Q: The target is a Peptidase A2 domain-containing protein from Sulfolobaceae, and the binder is a nanobody.
Target sequence: MRLMGNITQSDEIVIDGYIVKDNLKEKVTLKIDTGFTGYDVAIPSNTARKLGLNPSGYANFSTPSGNIPLATGNDAYLCLGNNKYRVIYVIHYGAYPLISNSFLKRIPEIMIIDFTNYSAIIILK
Starting nanobody sequence: EVQLVESGGGVVQPGGSLRLSCVASRIDYDLYDMAWYRQTPGNQRDWLATIWWNGNTAYADSVKGRFTVSRDNAKNTVYLQMNSLRPEDTALYYCRDPDSGYWGQGTLVTVSS

Modelled complex:
Amino acid sequence: MRLMGNITQSDEIVIDGYIVKDNLKEKVTLKIDTGFTGYDVAIPSNTARKLGLNPSGYANFSTPSGNIPLATGNDAYLCLGNNKYRVIYVIHYGAYPLISNSFLKRIPEIMIIDFTNYSAIIILK
Amino acid sequence: EVQLVESGGGVVQPGGSLRLSCVASRIDYDLYDMAWYRQTPGNQRDWLATIWWNGNTAYADSVKGRFTVSRDNAKNTVYLQMNSLRPEDTALYYCRDPDSGYWGQGTLVTVSS
């Protein structure tokens, strides 16, 4: 199965999907962040509130202003195309959800990035 | 847009207690996160405690067991109850809205014998 993504004017690789909890879902554009590891996704705080996520833990994260705790949990799914993946997430205060390298190692077989056409293709197993 | 006003600071002897308040205004939603920090002269602001929108809390090791963060949503107020105060707790105390990044003006706590 192929997922179609885009490269933004700021050279970010994005794909469309849904973050899902129970009967609720939020359509999102997710940024691929190869510098983000340890969790599957970062979910914006406002999206987490709309979905009624119930994070069960915390972890410290380095930021430009120092180390801060961010809430963590596992009561959400990421839907990409026809596939639904349970995710270990962190809640952050950025505007966009992030997909981590840890998630990408778990799911895609191949990613093709085309800077000529500003597109990306993710081939899933 | 978001305005945060800390109060409740003062002078207290070691072993004493204080309750700080952080009144939030112009927040667009009923449930929000809030964090407490403190700063001594010449140093970075140190994180102390966070309360998340769902009521969960976290504390820095240096204050765990002595400080308690709580909230009163009807008053848009977050509290920091500080017990068993020590001279090293002397600092300017700030609340911060992590969503907006705004800081309050700070309230001074002095712990001295």
């Amino acid at each position: 199965m192929r997922l179609m993504g885009n490269i933004t004017q700021s050279d970010e690789i994005v794909i469309d999907g849904y973050i899902v909890k129970d009967n609720l879902k939020e359509k999102v554009t997710l940024k691929i962040d190869t510098g983000f590891t340890g969790y599957d996704v970062a979910i914006p705080s406002n999206t987490a509130r709309k979905l009624g996520l119930n994070p069960s833990g915390y972890a410290n994260f380095s930021t430009p202003s120092g180390n801060i705790p961010l809430a963590t949990g596992n009561d959400a799914y990421l839907c990409l195309g026809n596939n639904k993946y349970r995710v270990i997430y962190v809640i952050h205060y950025g505007a966009y959800p992030l997909i981590s390298n840890s998630f990408l190692k778990r799911i895609p077989e191949i990613m093709i990035i085309d800077f000529t056409n500003y597109s990306a293709i993710i081939i899933l197993k | 847009e978001v305005q945060l006003v800390e109060s409740g600071g003062g002078v207290v002897q070691p072993g004493g207690s204080l309750r700080l308040s952080c009144v939030a205004s112009r927040i667009d939603y009923d449930l929000y996160d809030m964090a407490w920090y403190r700063q001594t002269p010449g140093n970075q602001r140190d994180w102390l405690a966070t309360i998340w929108w769902n009521g969960n809390t976290a504390y820095a090791d240096s204050v765990k067991g002595r400080f308690t963060v709580s909230r009163d949503n009807a008053k848009n107020t977050v509290y920091l109850q500080m017990n068993s105060l020590r001279p090293e707790d002397t600092a300017l105390y700030y609340c911060r809205d992590p969503d907006s990044g705004y800081w309050g003006q700070g309230t001074l706590v002095t712990v001295s014998s």
Whether a mutation helps, hurts or changes nothing is judged by computation, as are the structures themselves; none of it is measured. Residues are counted straight along each chain, not by an antibody scheme. The first mutant carries two mutations in CDR1, Y29V and L31S. What happens?

A: In the starting design, the binder's Y29 lies against the target's R49, and L31 only grazes that same arginine. The mutant ranks worse than the starting design, which stays the current lead. V29 has no lasting contact with the target, while S31 gains a hydrogen bond from its backbone to R49. A likely reason is that valine is too small to replace the broad tyrosine ring over R49, though the two mutations are not separated here.

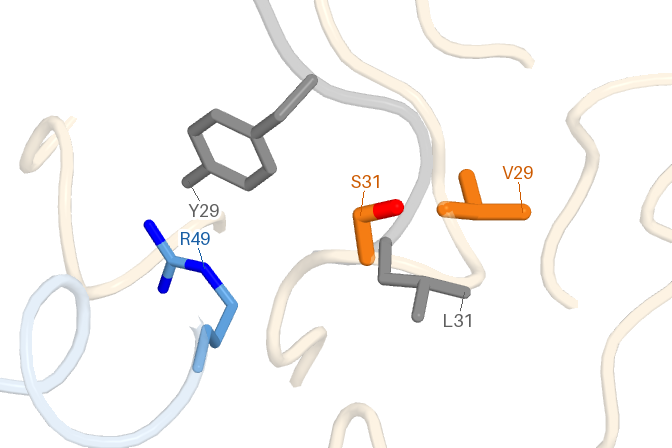
Y29V and L31S near the target's R49, with the old side chains in gray, the new ones in orange and the target in blue. Throughout, dashed lines are the polar contacts of just the one model drawn; the description keeps to bonds found in a majority of the models.

Q: Next, on the same lead, T50Y in CDR2 comes together with P98W in CDR3. Both put a large aromatic ring where a smaller residue was. How does that mutant do?

A: Before the change, T50 brushes the target's P69 and P98 rests on the target's Y93. Computed binding goes down a long way, and the current lead is unchanged. The model no longer settles on a trustworthy placement of the nanobody, so there are no new contacts to read. Two bulky rings may simply be too much for the space available, but which one does the harm can't be told.

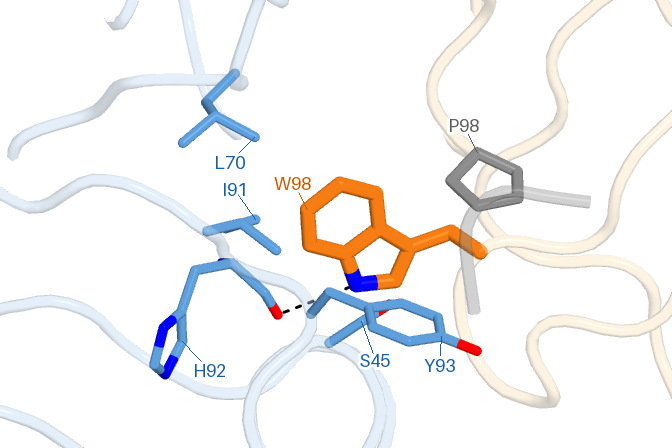
P98W, drawn with the target's S45, L70, I91, H92 and Y93.

Q: W52, in CDR2, becomes isoleucine: W52I. What does the tryptophan do, and does the mutant hold up?

A: W52 covers a mostly greasy patch of the target made of Y58, P69, L70 and A71. With isoleucine there, the mutant comes out behind in the prediction, and the lead stays as it was. I52 makes only light contact, with P55, Y58, A71 and Y93. Nearby, the binder's D33 picks up a hydrogen bond to S45, and W53 gains contact with S45 and a hydrogen bond to the backbone of L53, yet these gains don't make up the difference. The likely reason is size: isoleucine has too little surface to cover what the tryptophan covered.

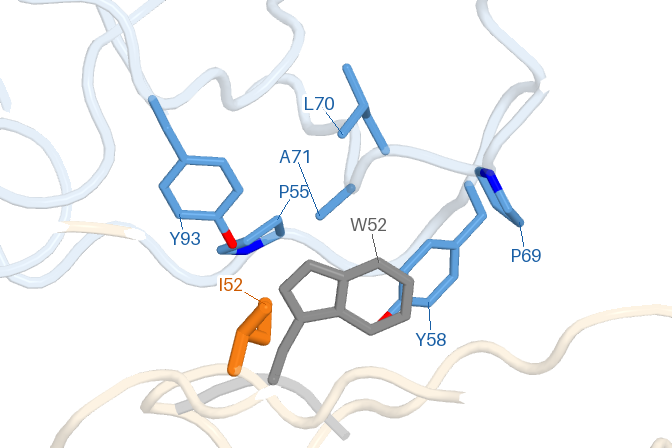
W52I over the target's P55, Y58, P69, L70, A71 and Y93.

Q: Still in CDR2, T57M swaps a small polar residue for a longer, greasy one. Any effect?

A: T57 only skims the target's Y58. The mutant scores level with the current lead, which is kept. M57 finds no stable contact with the target. Since the threonine contributed little contact to begin with, there was probably little to lose.

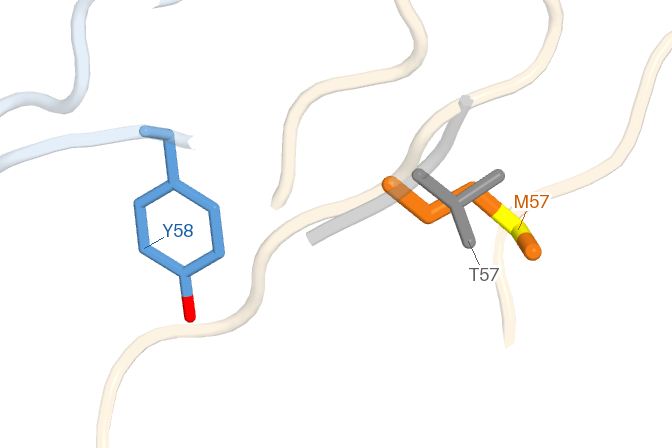
T57M beside the target's Y58.

Q: Now N54E, also in CDR2, which gives a neutral side chain a negative charge. What is at stake?

A: The binder's N54 hydrogen-bonds to the target's own N54. The mutant scores below the current lead, so the asparagine stays. E54 rests against the target's P55 instead, and the neighboring W53 loses its contact with that proline. The missing hydrogen bond to the target's N54 is the likeliest cause.

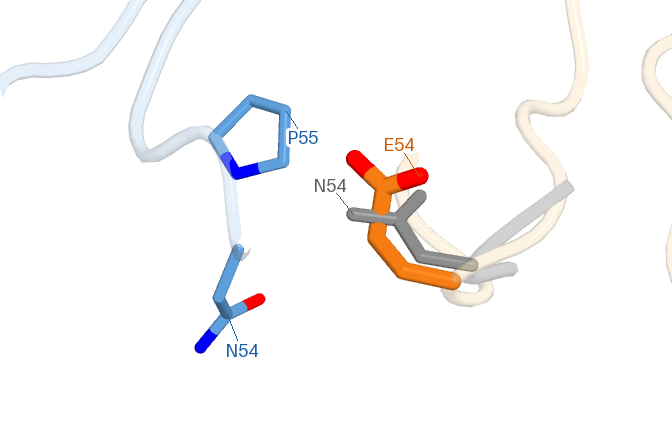
N54E facing the target's N54 and P55.

Q: The same position changes again, this time to leucine and with a partner in CDR1: D33L plus N54L. Both polar side chains become greasy. What then?

A: D33 hydrogen-bonds to the target's Y93 and also lies against it, while N54 has its hydrogen bond to the target's N54. Predicted binding falls sharply, and the lead does not move. The model gives no dependable placement for this mutant. Leucine can't make either hydrogen bond with its side chain, which probably matters, but this mutant alone doesn't show how the damage is shared.

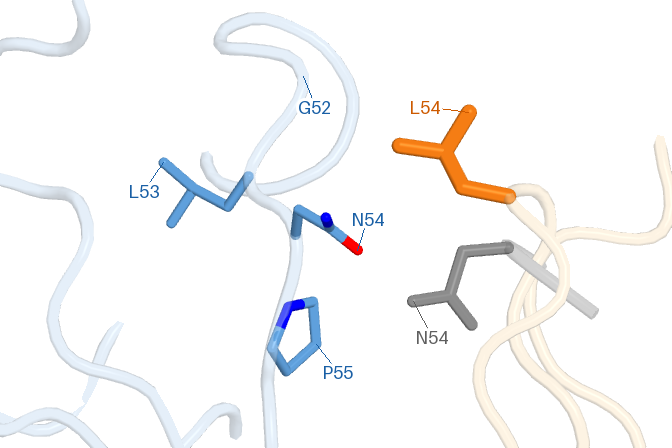
N54L, with the target's G52, L53, N54 and P55.

Q: Another pair: L31G in CDR1 and D99R in CDR3. The second one reverses a charge. Where does that leave the nanobody?

A: L31 barely reaches the target's R49. D99 forms a salt bridge with R49 and also touches Y93. In the prediction the mutant ties with the current lead, which therefore stays. G31 still grazes R49, but R99 now places a positive charge close to another positive charge. That should cost something, and the contacts don't explain why no loss appears.

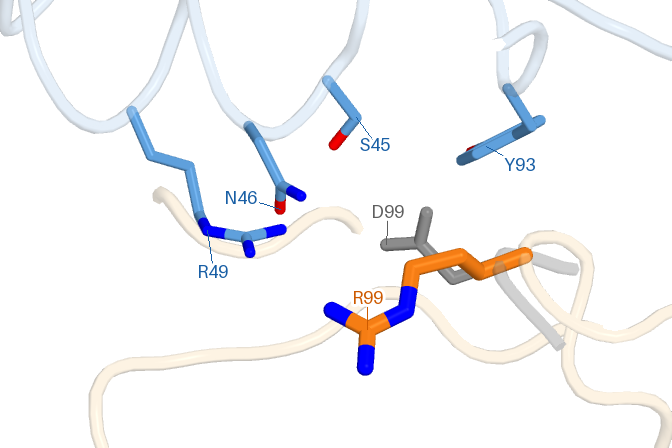
D99R near the target's S45, N46, R49 and Y93.

Q: Back to position 57, with T57L. Does a branched greasy side chain behave differently from methionine?

A: The starting point is the same threonine, skimming the target's Y58. The mutant ranks about even with the lead, and nothing is carried forward. L57 keeps the same faint touch on Y58. As with methionine, this looks like a position at the margin of the interface, where side chain identity has little influence.

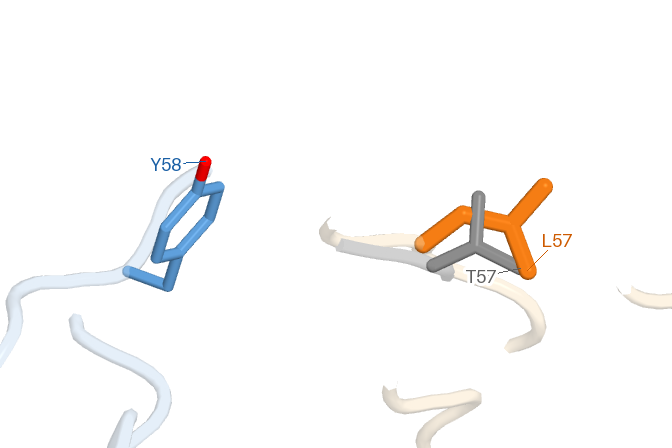
T57L beside the target's Y58.

Q: N54L now appears by itself, without the change at D33. How does it fare?

A: Once more the residue being replaced is the one hydrogen-bonded to the target's N54. The mutant ranks worse than the current lead, though the drop is smaller than when D33L came along. L54 still sits against the target's N54, but contact alone doesn't replace the hydrogen bond, which is probably why it loses ground. The comparison also suggests that D33L adds to the larger fall seen in the pair.

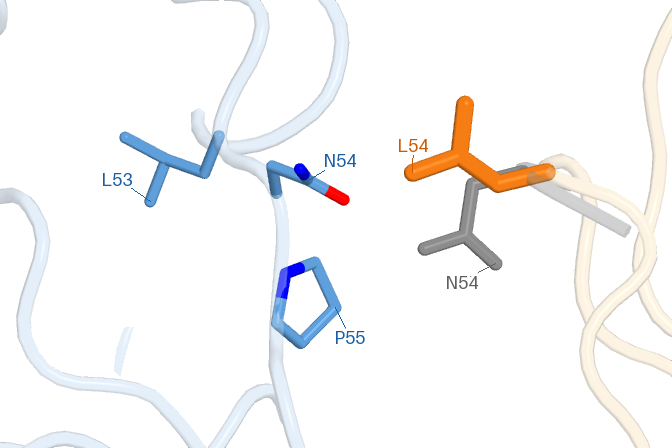
N54L against the target's L53, N54 and P55.

Q: D33Y tests position 33 alone, trading a small acid for a large ring that still carries a hydroxyl. Can it stand in?

A: D33 both hydrogen-bonds to the target's Y93 and packs against it. Computed binding drops heavily with tyrosine, and the lead keeps its aspartate. No reliable placement comes out of the model, so the cause has to be inferred: the position seems to need the compact, charged side chain, which neither tyrosine nor leucine provides.

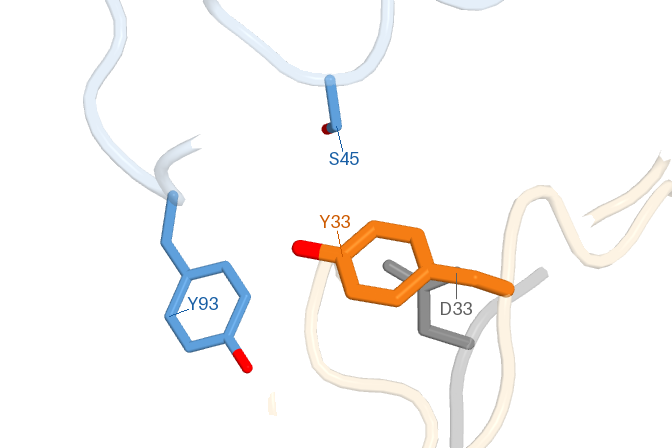
D33Y near the target's S45 and Y93.

Q: Two contact residues change together next, Y29D in CDR1 and W52M in CDR2. An acid now faces R49, and a flexible greasy chain replaces the tryptophan. What is the result?

A: Y29 lies on the target's R49, and W52 spans Y58, P69, L70 and A71. The mutant falls far behind the lead in the prediction, and neither mutation is kept. Its placement on the target is too uncertain to interpret. Losing the wide ring at 52 is a plausible contributor, since W52I fell behind by itself, but the share due to Y29D is unknown.

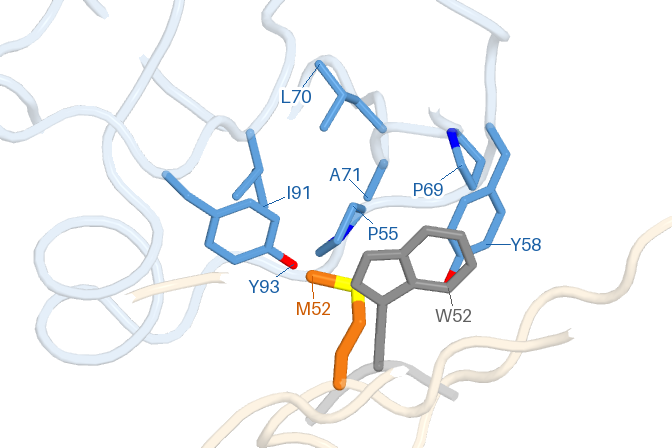
W52M over the target's P55, Y58, P69, L70, A71, I91 and Y93.

Q: N56S, in CDR2, keeps a polar group but shortens the side chain. Is that enough?

A: The side chain of N56 hydrogen-bonds to the backbone of the target's P55. The serine mutant comes out behind in the prediction, and the current lead stands. S56 has no steady contact with the target at all. Most likely it is too short to reach.

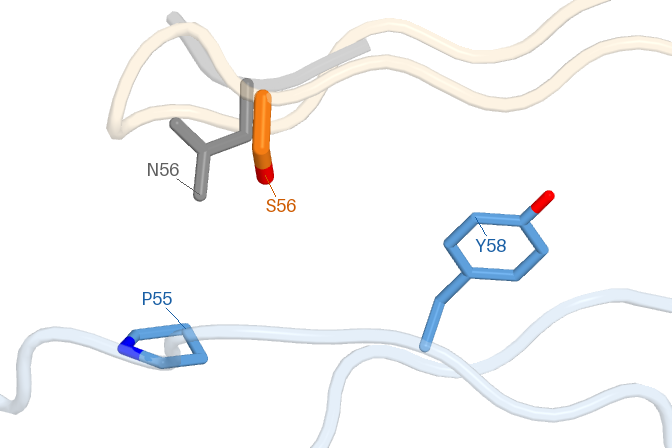
N56S near the target's P55 and Y58.

Q: The same position now goes the other way in size, with N56Y, alongside D99E in CDR3. What do the two do together?

A: N56 has that hydrogen bond to the backbone of P55, and D99 has its salt bridge to R49 and its contact with Y93. This mutant ranks better than the current lead and replaces it, so Y56 and E99 are both carried forward. Y56 hydrogen-bonds to the backbone of the target's S56 and lies over S56 and G57. E99 keeps both the salt bridge and the contact with Y93. Elsewhere, the binder's W47 now touches the target's Y58, and N54 touches P55. The larger ring at 56 probably helps by covering more of the target, but the two mutations arrive together and can't be credited separately.

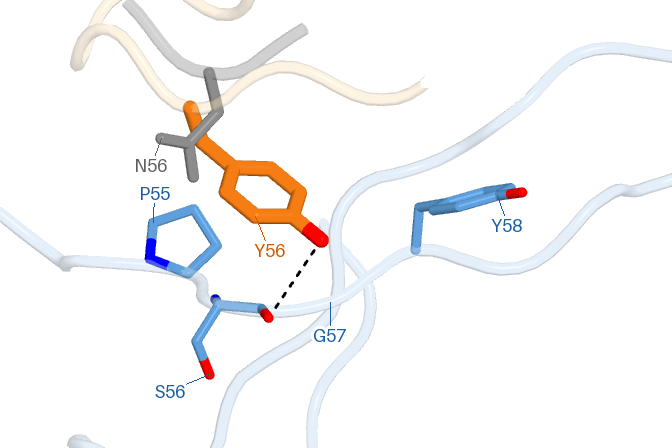
N56Y along the target's P55, S56, G57 and Y58.

Q: On this new lead, N54Q lengthens one side chain in CDR2 while E99I removes the charge in CDR3. Does the nanobody tolerate it?

A: In the lead, N54 hydrogen-bonds to the target's N54 and touches P55, while E99 pairs with R49 and touches Y93. The mutant scores below the lead, which is retained. Q54 keeps only the contact with P55, and I99 only the one with Y93. Y56 also loses its hydrogen bond to the backbone of S56. The loss of several polar links at once is the likely reason, with no way to divide it between the two mutations.

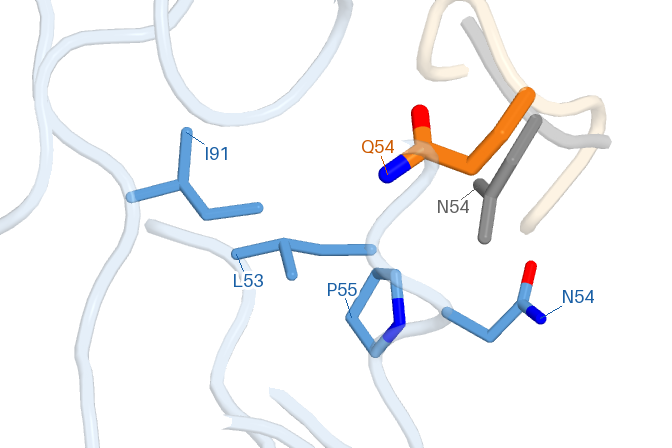
N54Q near the target's L53, N54, P55 and I91.

Q: W53Y replaces one aromatic residue with another in CDR2. Is the swap neutral?

A: In the current lead, W53 lies against the target's A48, R49 and G52. With tyrosine, computed binding goes up, and this mutant becomes the current lead. Y53 still covers A48 and R49, adds I91, and hydrogen-bonds to the backbone of L53. In addition, Y56 now touches the target's Y58, and E99 gains a hydrogen bond to S45. The likely advantage is that tyrosine keeps an aromatic ring while adding a hydroxyl that can hydrogen-bond.

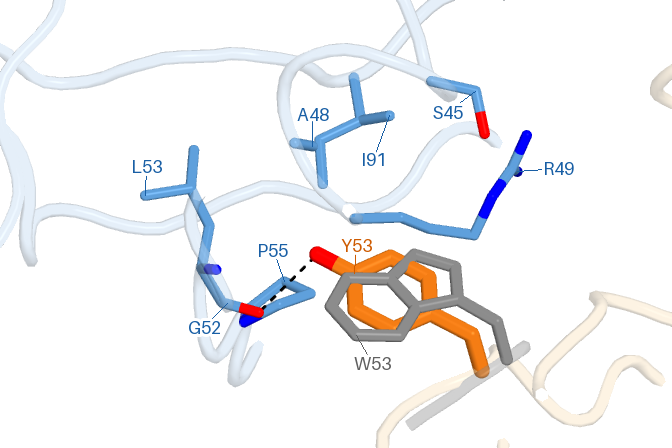
W53Y among the target's S45, A48, R49, G52, L53, P55 and I91.

Q: Two arginines go into that lead: L31R in CDR1 and W52R in CDR2. What do the extra positive charges do?

A: L31 merely grazes the target's R49, and W52 holds its patch of Y58, P69, L70 and A71. The mutant ranks far worse, and the lead is untouched. The model offers no firm placement to examine. A charged chain suits that greasy patch poorly, and another arginine near R49 may be repelled, but the two effects can't be told apart.

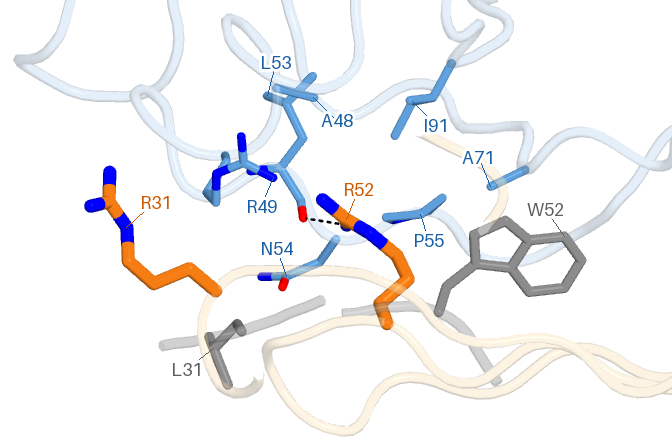
W52R and L31R, with the target's A48, R49, L53, N54, P55, A71 and I91.

Q: P98Y in CDR3 puts a ring at 98 again, this time tyrosine and without a change at T50. How does it compare?

A: P98 rests on the target's Y93. The mutant is predicted to bind about as well as the current lead, so the proline is kept. Y98 reaches further, touching I68, P69 and Y93, and the binder's Y32 now contacts R49. In exchange, Y29 lets go of R49 and E99 loses its contact with Y93. The gains and losses probably cancel.

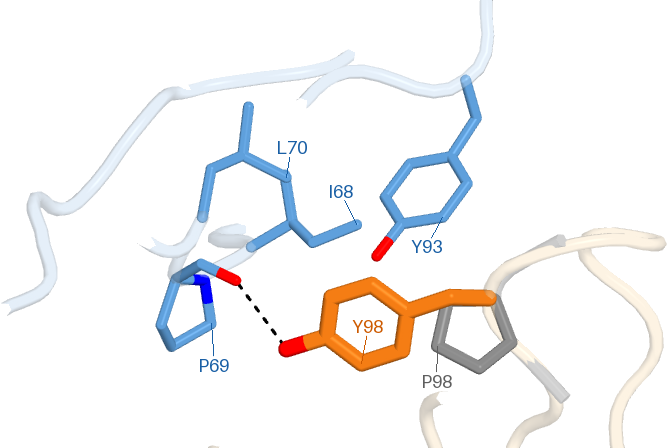
P98Y over the target's I68, P69, L70 and Y93.

Q: Which design is best overall, and what sets it apart from the start?

A: The best is the mutant that brought in W53Y on top of N56Y and D99E. It is predicted to rank far better than the starting design, and the model places it with confidence.
Best design sequence: EVQLVESGGGVVQPGGSLRLSCVASRIDYDLYDMAWYRQTPGNQRDWLATIWYNGYTAYADSVKGRFTVSRDNAKNTVYLQMNSLRPEDTALYYCRDPESGYWGQGTLVTVSS

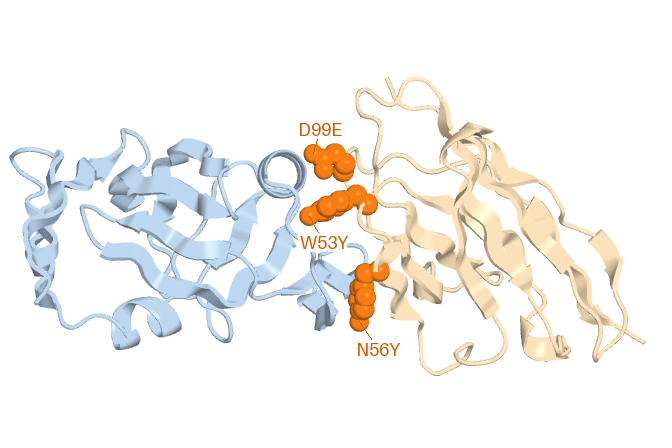
The whole complex, with the target in pale blue, the nanobody in pale orange, and the side chains that differ from the start (Y53, Y56 and E99) as orange spheres.

Q: So what does this target want from a binder?

A: The predictions favor a CDR2 that carries most of the interface. Position 52 wants a broad aromatic ring over the target's Y58, P69, L70 and A71: isoleucine loses ground alone, and methionine and arginine appear only in pairs that fall far behind. Position 53 favors tyrosine over tryptophan, combining ring contact with a hydrogen bond to the backbone of L53. Position 54 favors asparagine, matched to the target's N54; glutamate and leucine each rank worse alone, and glutamine does so alongside E99I. Position 56 needs reach. Serine is too short, while tyrosine looks favorable, though it came in with D99E.

In CDR1, D33 is worth protecting for its hydrogen bond to the target's Y93, since tyrosine there is predicted to be very costly. An aromatic residue at 29 can cover R49, but the evidence is weaker, because P98Y gives up that contact without a net loss. In CDR3, an acid at 99 suits R49 on charge grounds and is present in the best design, yet D99R with L31G changes nothing, so its importance remains open. Position 57 tolerates greasy replacements, and 98 accepts tyrosine.

What to avoid, as far as these predictions go, is shrinking or charging the residue at 52, giving up the polar side chains at 33 and 54, and shortening the one at 56.